Q: The target is a nuclear transport factor 2 family protein from Pseudonocardia, or possibly one domain of it.

Target sequence: MTDIQAFADRYVAIWNEADPATRRAAVDELWAPDATEYTDTREHRGHAALRERVRSSHDELVADKGYRFHRDGPAHGHHGTVAFRAVMRPAAGGDVEWSALIVARLDDEGRIREDHQFALAP

Starting minibinder: SNLSLKERQKKAMEELKKLLEKAKKENAGKKSKKEKKFSKEQEEAIKKLAKLFKELGMSEDLLFMVENLIANMDKGFNEESTEDMIEFLEENLQ

This is the structural model for those sequences.
């Protein structure tokens, strides 16, 4: 049984993880091997693409620009689908600069088969 | 060329994979991260392949991967990203 709040926390935490090996392992654990992530402008299918997708965002937004990601409110879920909001704000303090609704469809093992990040108005 | 679009796409991916595998082998014997680099010839070849991928209408996912590879070349040879790119190419060549 997948705890949906813990799932949402793990999802958000991966983007903040500074250690490359830990982040890569978390990608492999969180997404199914043939999973697809959809953003507003791109899709990323399979572990190799997802590792690079997560690495690229982490390095640019967290490591280089000093942002952090947080869950915004509780996660909701039913029928193998989990939905929650995430936000990005400066780690040093400041306003939210990006937010999204995350919707993830999980397989029977609790791994992501598909997830969507729907960008929301700040 | 006499090759179909699919054959040209596959050939371009195979060329990049072979180049990255060679770069990985050349860097495997080096002890420090600062010694690990792509050669100037390899960097030029990667940039030419990236242009070719755009001209061949390769998937946005592949173009994203290659653009990130190029952006990181100035920082030297990154084993993790190179291994991920090789794995990605293998999956797309299957």
């Amino acid at each position: 049984m997948t705890d949906i709040q813990a799932f949402a926390d793990r999802y958000v935490a991966i983007w903040n993880e500074a250690d490359p090996a830990t982040r890569r392992a978390a990608v492999d654990e969180l997404w199914a091997p043939d999973a697809t992530e959809y953003t507003d402008t791109r899709e990323h299918r399979g572990h190799a693409a997802l590792r690079e997708r997560v690495r690229s965002s982490h390095d640019e937004l967290v490591a280089d620009k000093g942002y952090r990601f947080h869950r915004d409110g509780p996660a909701h879920g039913h029928h193998g689908t989990v939905a929650f909001r995430a936000v990005m704000r400066p780690a040093a303090g400041g306003d939210v600069e990006w937010s999204a609704l995350i919707v993830a469809r999980l397989d029977d093992e609790g791994r992501i088969r598909e997830d969507h990040q729907f960008a929301l108005a700040p | 060329s006499n090759l179909s679009l699919k054959e040209r796409q596959k050939k371009a991916m195979e060329e990049l994979k072979k180049l990255l595998e060679k770069a990985k082998k050349e860097n495997a014997g080096k002890k420090s991260k600062k010694e690990k680099k792509f050669s100037k010839e390899q960097e030029e070849a990667i940039k030419k392949l990236a242009k070719l991928f755009k001209e061949l209408g390769m998937s946005e996912d592949l173009l994203f991967m290659v653009e990130n590879l190029i952006a990181n070349m100035d920082k030297g040879f990154n084993e993790e990203s190179t291994e991920d790119m090789i794995e990605f190419l293998e999956e797309n060549l299957q």

All structures and binding effects here come from computation, not measurement.

Tell me plainly whether D84S, in the binder's fourth helix, helps or harms binding.

A: It helps, by prediction. The starting design has no reliable modelled placement, whereas this variant settles with S84 grazing the target's A48, R51 and E52. Removing a negative charge so near E52 probably relieves repulsion. D84S is carried forward.

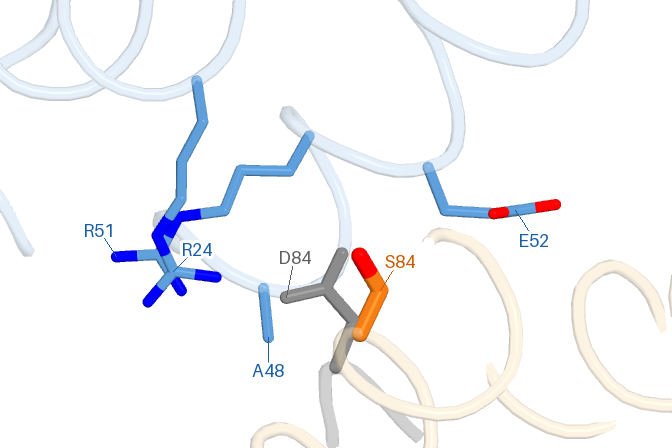
D84S near the target's R24, A48, R51 and E52, with the old side chain gray, the new one orange and target residues blue. In every panel, a dashed line is a polar contact in that particular model; a bond that most other predictions lack is treated as absent in the text.

Q: Would the F88M variant bind more weakly than the best design so far, or more strongly?

A: Much more weakly, the prediction says. F88, on the fourth helix, rests against the target's A48 and A49, and with methionine the binder has no dependable placement. Those small alanines may offer a surface that a broad, rigid ring covers better than a flexible chain.

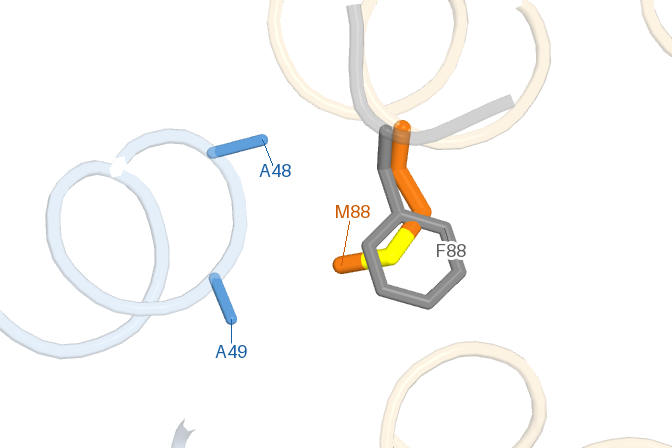
F88M beside the target's A48 and A49.

Q: Tell me if E87D compromises binding.

A: It doesn't; predicted binding strengthens. Both glutamate and aspartate at this fourth-helix position form salt bridges with the target's R24 and R51, so the contacts alone don't explain the gain. Perhaps the shorter side chain gives up less freedom on pairing. E87D joins D84S.

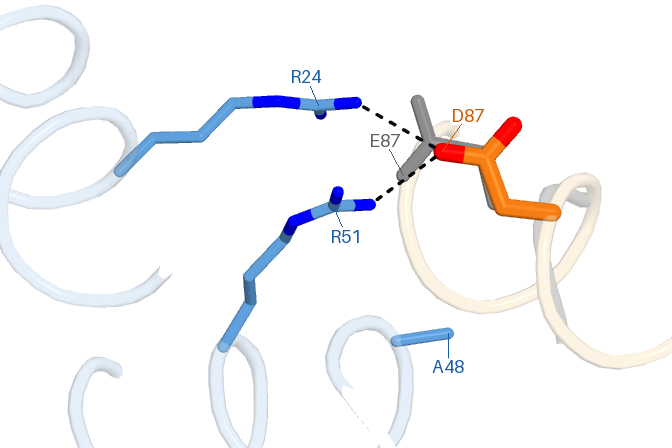
E87D with the target's R24, A48 and R51.

Q: With D87 in place, does F88M help or harm?

A: It harms predicted binding badly here too. F88 still lies against the target's A48 and A49, and methionine again leaves the complex uncertain. The neighbouring substitution apparently cannot make up for the missing ring.

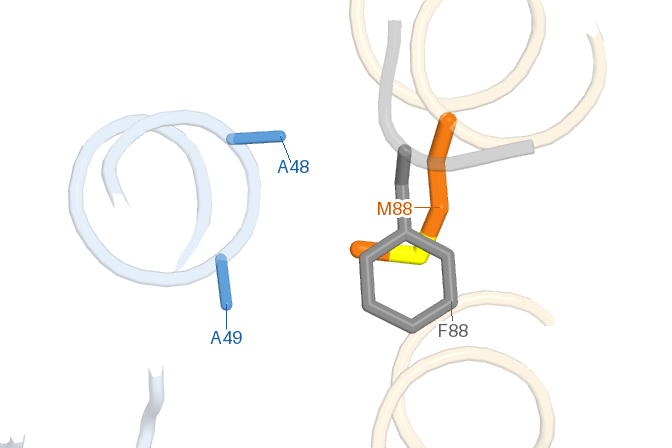
F88M and the target's A48 and A49.

Q: Would F64Y, in the binder's third helix, make binding weaker or stronger?

A: Far weaker, as modelled. F64 nestles among the target's R42, H44, E52 and R53, while tyrosine keeps only R42 and H44. The site seems to fit a plain nonpolar ring, and the added hydroxyl may stop it seating against the target's helix.

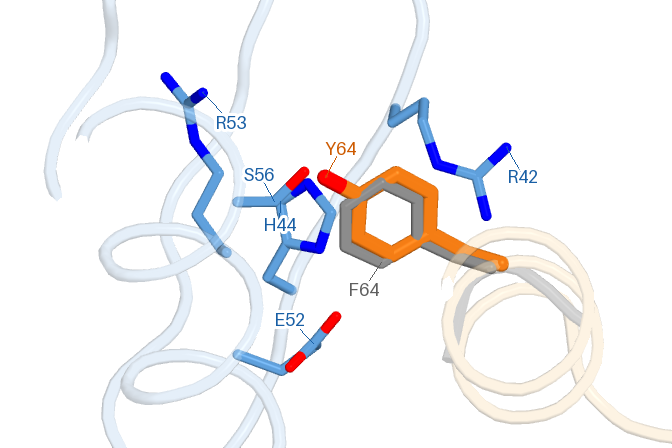
F64Y among the target's R42, H44, E52, R53 and S56.

Q: Does M65R compromise binding?

A: Yes, severely, according to the prediction. M65, on the third helix, leans against the target's E52. Arginine might seem a natural partner for that glutamate, but the variant finds no convincing position on the target. Close nonpolar contact probably matters more here than an opposite charge.

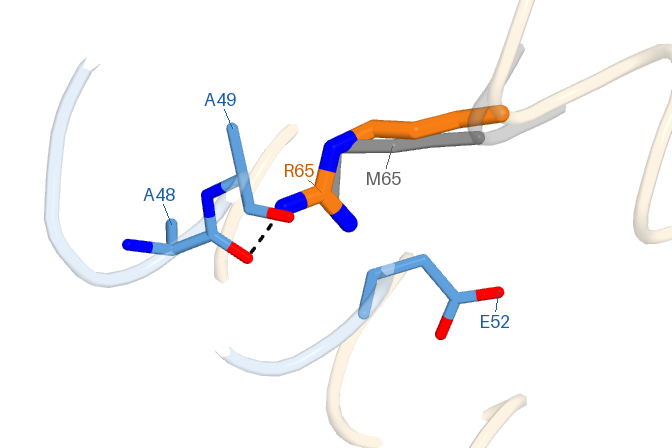
M65R near the target's A48, A49 and E52.

Q: Is F64H a help or a harm?

A: A large harm, in the model. Phenylalanine's contacts with the target's R42, H44, E52 and R53 give way to an unresolved binding arrangement. Histidine is smaller and tyrosine larger, but both are more polar, which suggests that this site needs a hydrophobic ring of the right size.

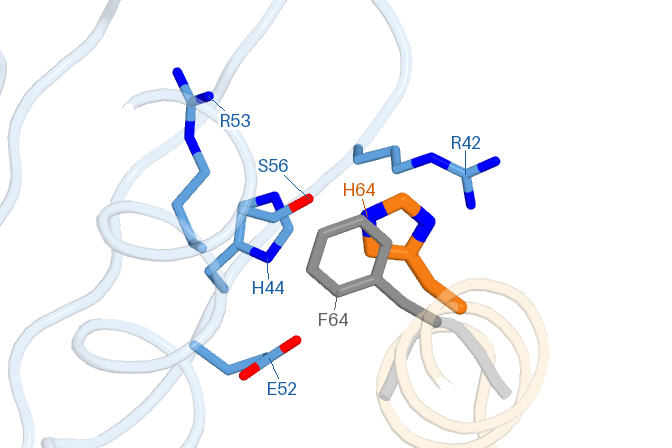
F64H with the target's R42, H44, E52, R53 and S56.

Q: Would the S81G variant bind more weakly or more strongly?

A: Much more weakly, most likely. In the model, S81 on the fourth helix hydrogen-bonds to the target's E52 and sits against R55. With glycine, the binder cannot be placed reliably. Losing the hydroxyl is a plausible cause, and glycine may also loosen the helix.

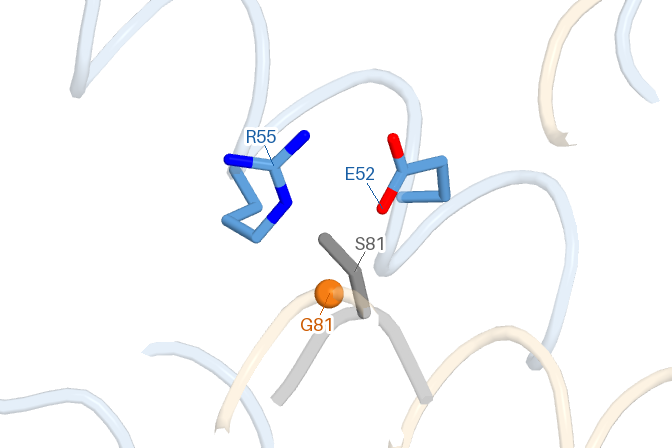
S81G beside the target's E52 and R55.

Q: Tell me if S84A compromises binding.

A: Yes, predicted binding falls sharply. Serine brushes the target's A48, R51 and E52, and alanine brushes only A48 and E52. So small a change hardly explains so large a drop, though a polar group may suit these charged surroundings better than a methyl.

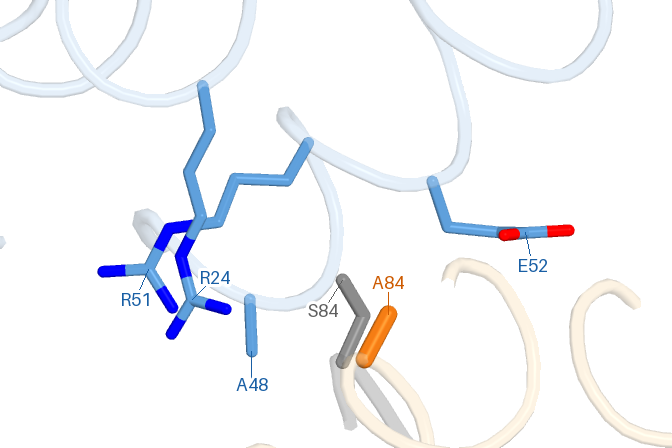
S84A near the target's R24, A48, R51 and E52.

Q: Does K54F, in the binder's second helix, help or harm?

A: It harms predicted binding. Neither lysine nor phenylalanine keeps any lasting contact with the target, so the interface offers no explanation. Replacing a charged side chain with an oily one might affect the binder's own fold. K54 stays.

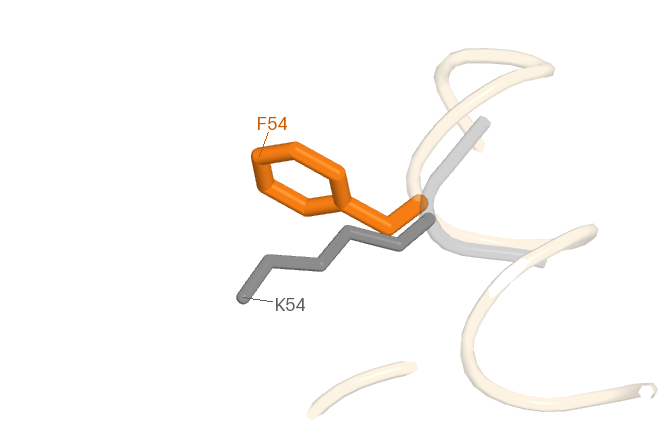
K54F, with no target residue close enough to be drawn.

Q: Would E60Y leave binding weaker or stronger?

A: Far weaker, by computation. E60, on the third helix, only skims the target's R42 and E43, yet with tyrosine no trustworthy complex emerges. Such light contacts say little about why, but the acid may be attracted to R42, or the ring may crowd this edge.

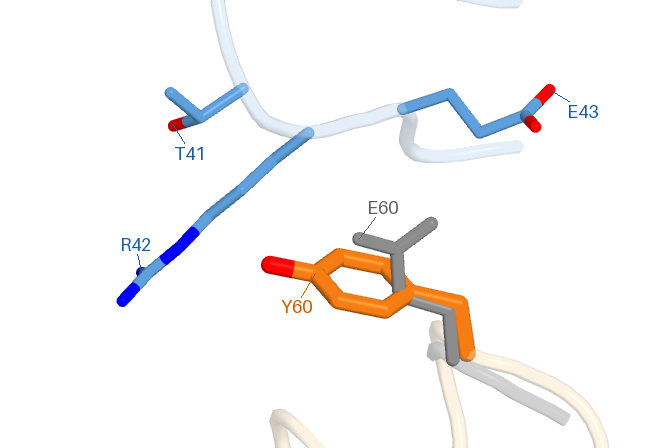
E60Y near the target's T41, R42 and E43.

Q: Does S84R compromise binding?

A: Yes, it is expected to weaken it greatly. Serine fits lightly beside the target's A48, R51 and E52, whereas the arginine variant has no settled placement. A long, positive side chain could crowd the site and repel R51, outweighing any attraction to E52.

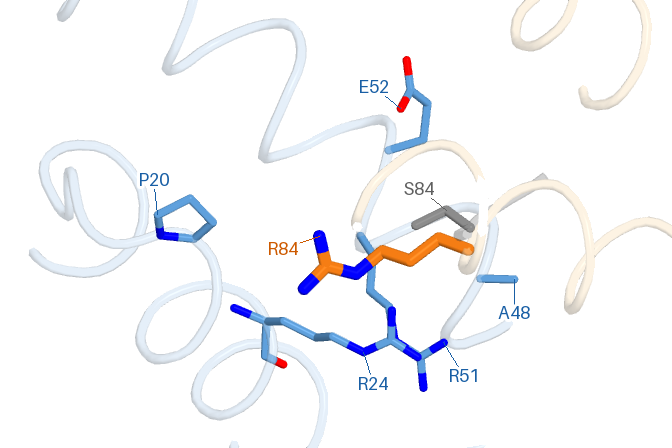
S84R, laid onto the earlier design's pose, with the target's P20, R24, A48, R51 and E52.

Q: Tell me plainly whether S84N helps or harms.

A: It helps greatly, by prediction. Where serine only grazes the target, asparagine presses against its R51 and E52 and hydrogen-bonds to E52. Aspartate is similar in size, but carries a negative charge and cannot donate that bond. Together with alanine and arginine, this suggests that the position favors a neutral hydrogen-bond donor with enough reach. N84 is carried forward with D87.

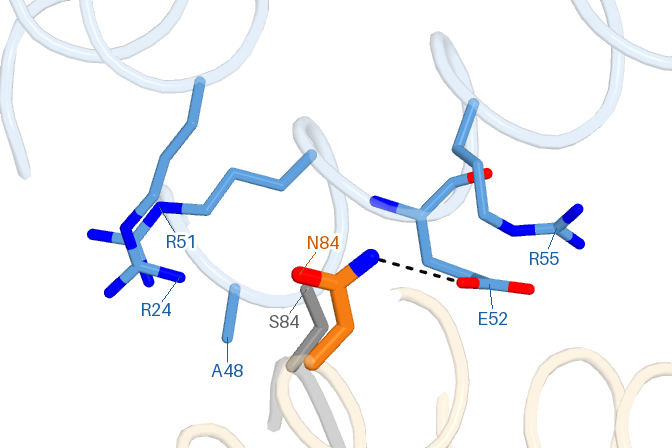
S84N with the target's R24, A48, R51, E52 and R55.

Q: Would the S81E variant bind more weakly or more strongly than this design?

A: Much more weakly, the model indicates. Glutamate stays against the target's R55 and forms a salt bridge with it, but replaces serine's hydrogen bond to the target's E52 with a nearby like charge. The binder's F64 also loses touch with R53, and its N68 no longer rests against E52. As with glycine, giving up the bond to E52 appears costly.

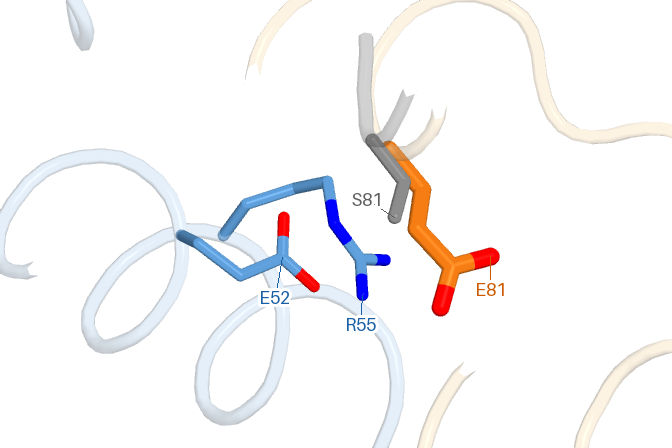
S81E beside the target's E52 and R55.

Q: Tell me if E80W compromises binding.

A: Yes, heavily, as computed. E80, on the fourth helix, forms a salt bridge with the target's R23 and lies against R55, although close to the like-charged D59. Tryptophan lies against R51 and R55 but gives up the bridge.

The binder's N84 gains contact with A48 and hydrogen bonds to its backbone and to R51. However, the binder also loses its F64 contact with R53, its K75 salt bridge to the target's D64, and its S81 hydrogen bond to E52. The bulky ring seems to unsettle more than it adds.

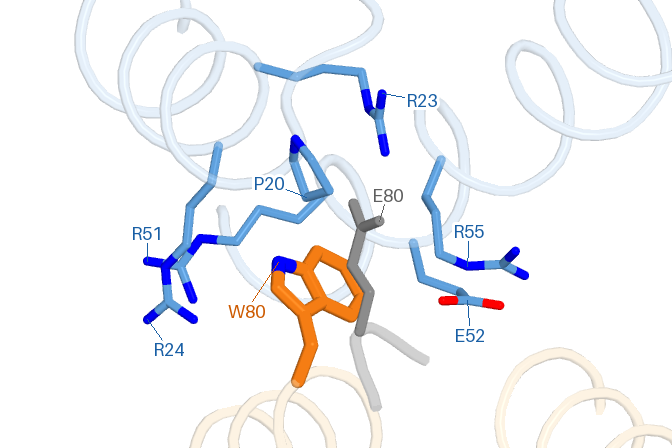
E80W with the target's P20, R23, R24, R51, E52 and R55.

Q: Does N68G help or harm?

A: It harms predicted binding considerably. N68, on the third helix, sits against the target's E52 and hydrogen-bonds to it, while glycine makes no lasting contact. The amide is probably an important part of the grip on that glutamate.

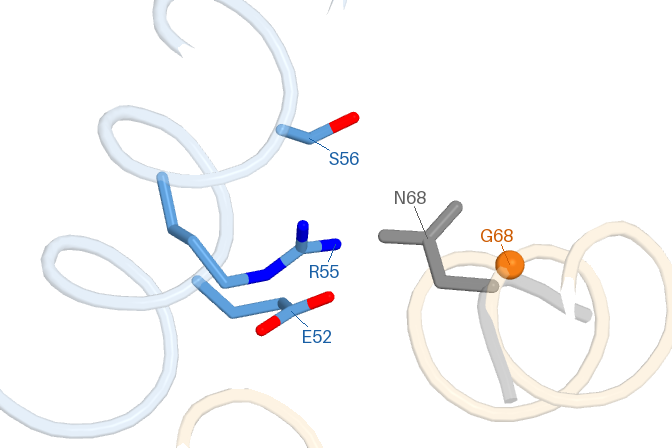
N68G near the target's E52, R55 and S56.

Q: Would N68D bind more weakly or more strongly?

A: Far more weakly, going by the prediction. Aspartate gains a salt bridge with the target's R55 and a hydrogen bond to S56, but puts a negative charge beside E52 where asparagine offers a hydrogen bond. The binder's F64 also parts from R53. As at position 81, pairing with R55 apparently cannot repay the cost of opposing E52.

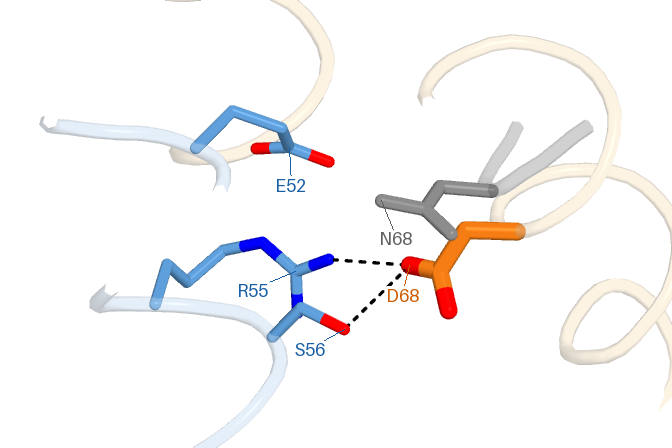
N68D with the target's E52, R55 and S56.

Q: Does N68L compromise binding?

A: Yes, predicted binding is much weaker. The hydrogen bond to the target's E52 disappears and the binder shifts, leaving leucine against the target's A83. The binder's D61 loses its hydrogen bonds to H44 and the R45 backbone, along with its contact with A49. Glycine, aspartate and leucine all lack a side-chain donor for E52, which may be their shared problem.

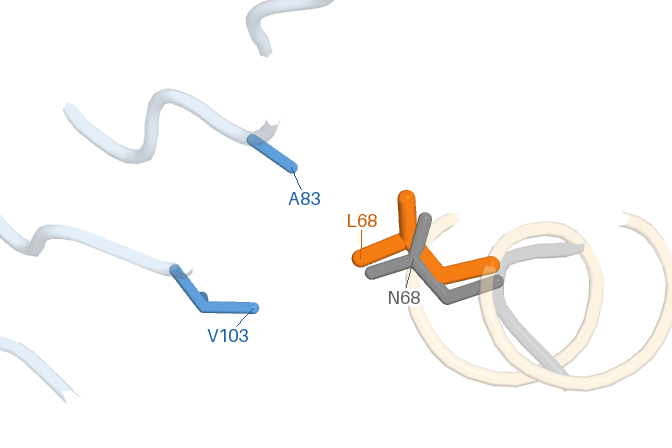
N68L, with the old binder laid onto the new pose, near the target's A83 and V103.

Q: Which design is best overall?

A: The one carrying D84N and E87D relative to the start. Its predicted binding is far better, and its interface is modelled with confidence.

Final sequence: SNLSLKERQKKAMEELKKLLEKAKKENAGKKSKKEKKFSKEQEEAIKKLAKLFKELGMSEDLLFMVENLIANMDKGFNEESTENMIDFLEENLQ

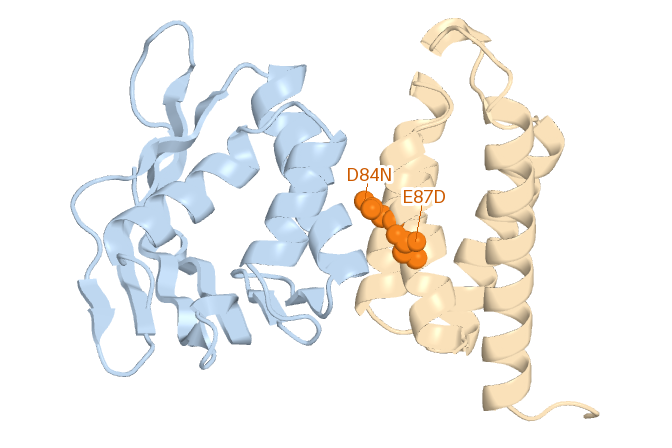
The whole final complex, with the target pale blue, the binder pale orange and the side chains that differ from the start as orange spheres.

Q: What does this target want from a binder?

A: The predictions favor third and fourth helices that surround the target's E52 with neutral hydrogen-bond donors: N68, S81 and N84. Around these they favor nonpolar side chains, with F64 among the target's R42, H44, E52 and R53, M65 against A49 and E52, and F88 over A48 and A49.

Charges fit farther out, where the binder's D87 pairs with the target's R24 and R51, aspartate doing better than glutamate, and its E80 pairs with R23. The binder's D61 bonds to H44 and the R45 backbone, and its K75 pairs with the target's D64, though neither position is varied here.

The predictions argue against acids at binder positions 68, 81 and 84, even where a salt bridge to R55 is available, and against stripping those positions of their donors. They also disfavor arginine at 65 or 84, more polar rings at 64, methionine at 88, and aromatic replacements at 54, 60 and 80.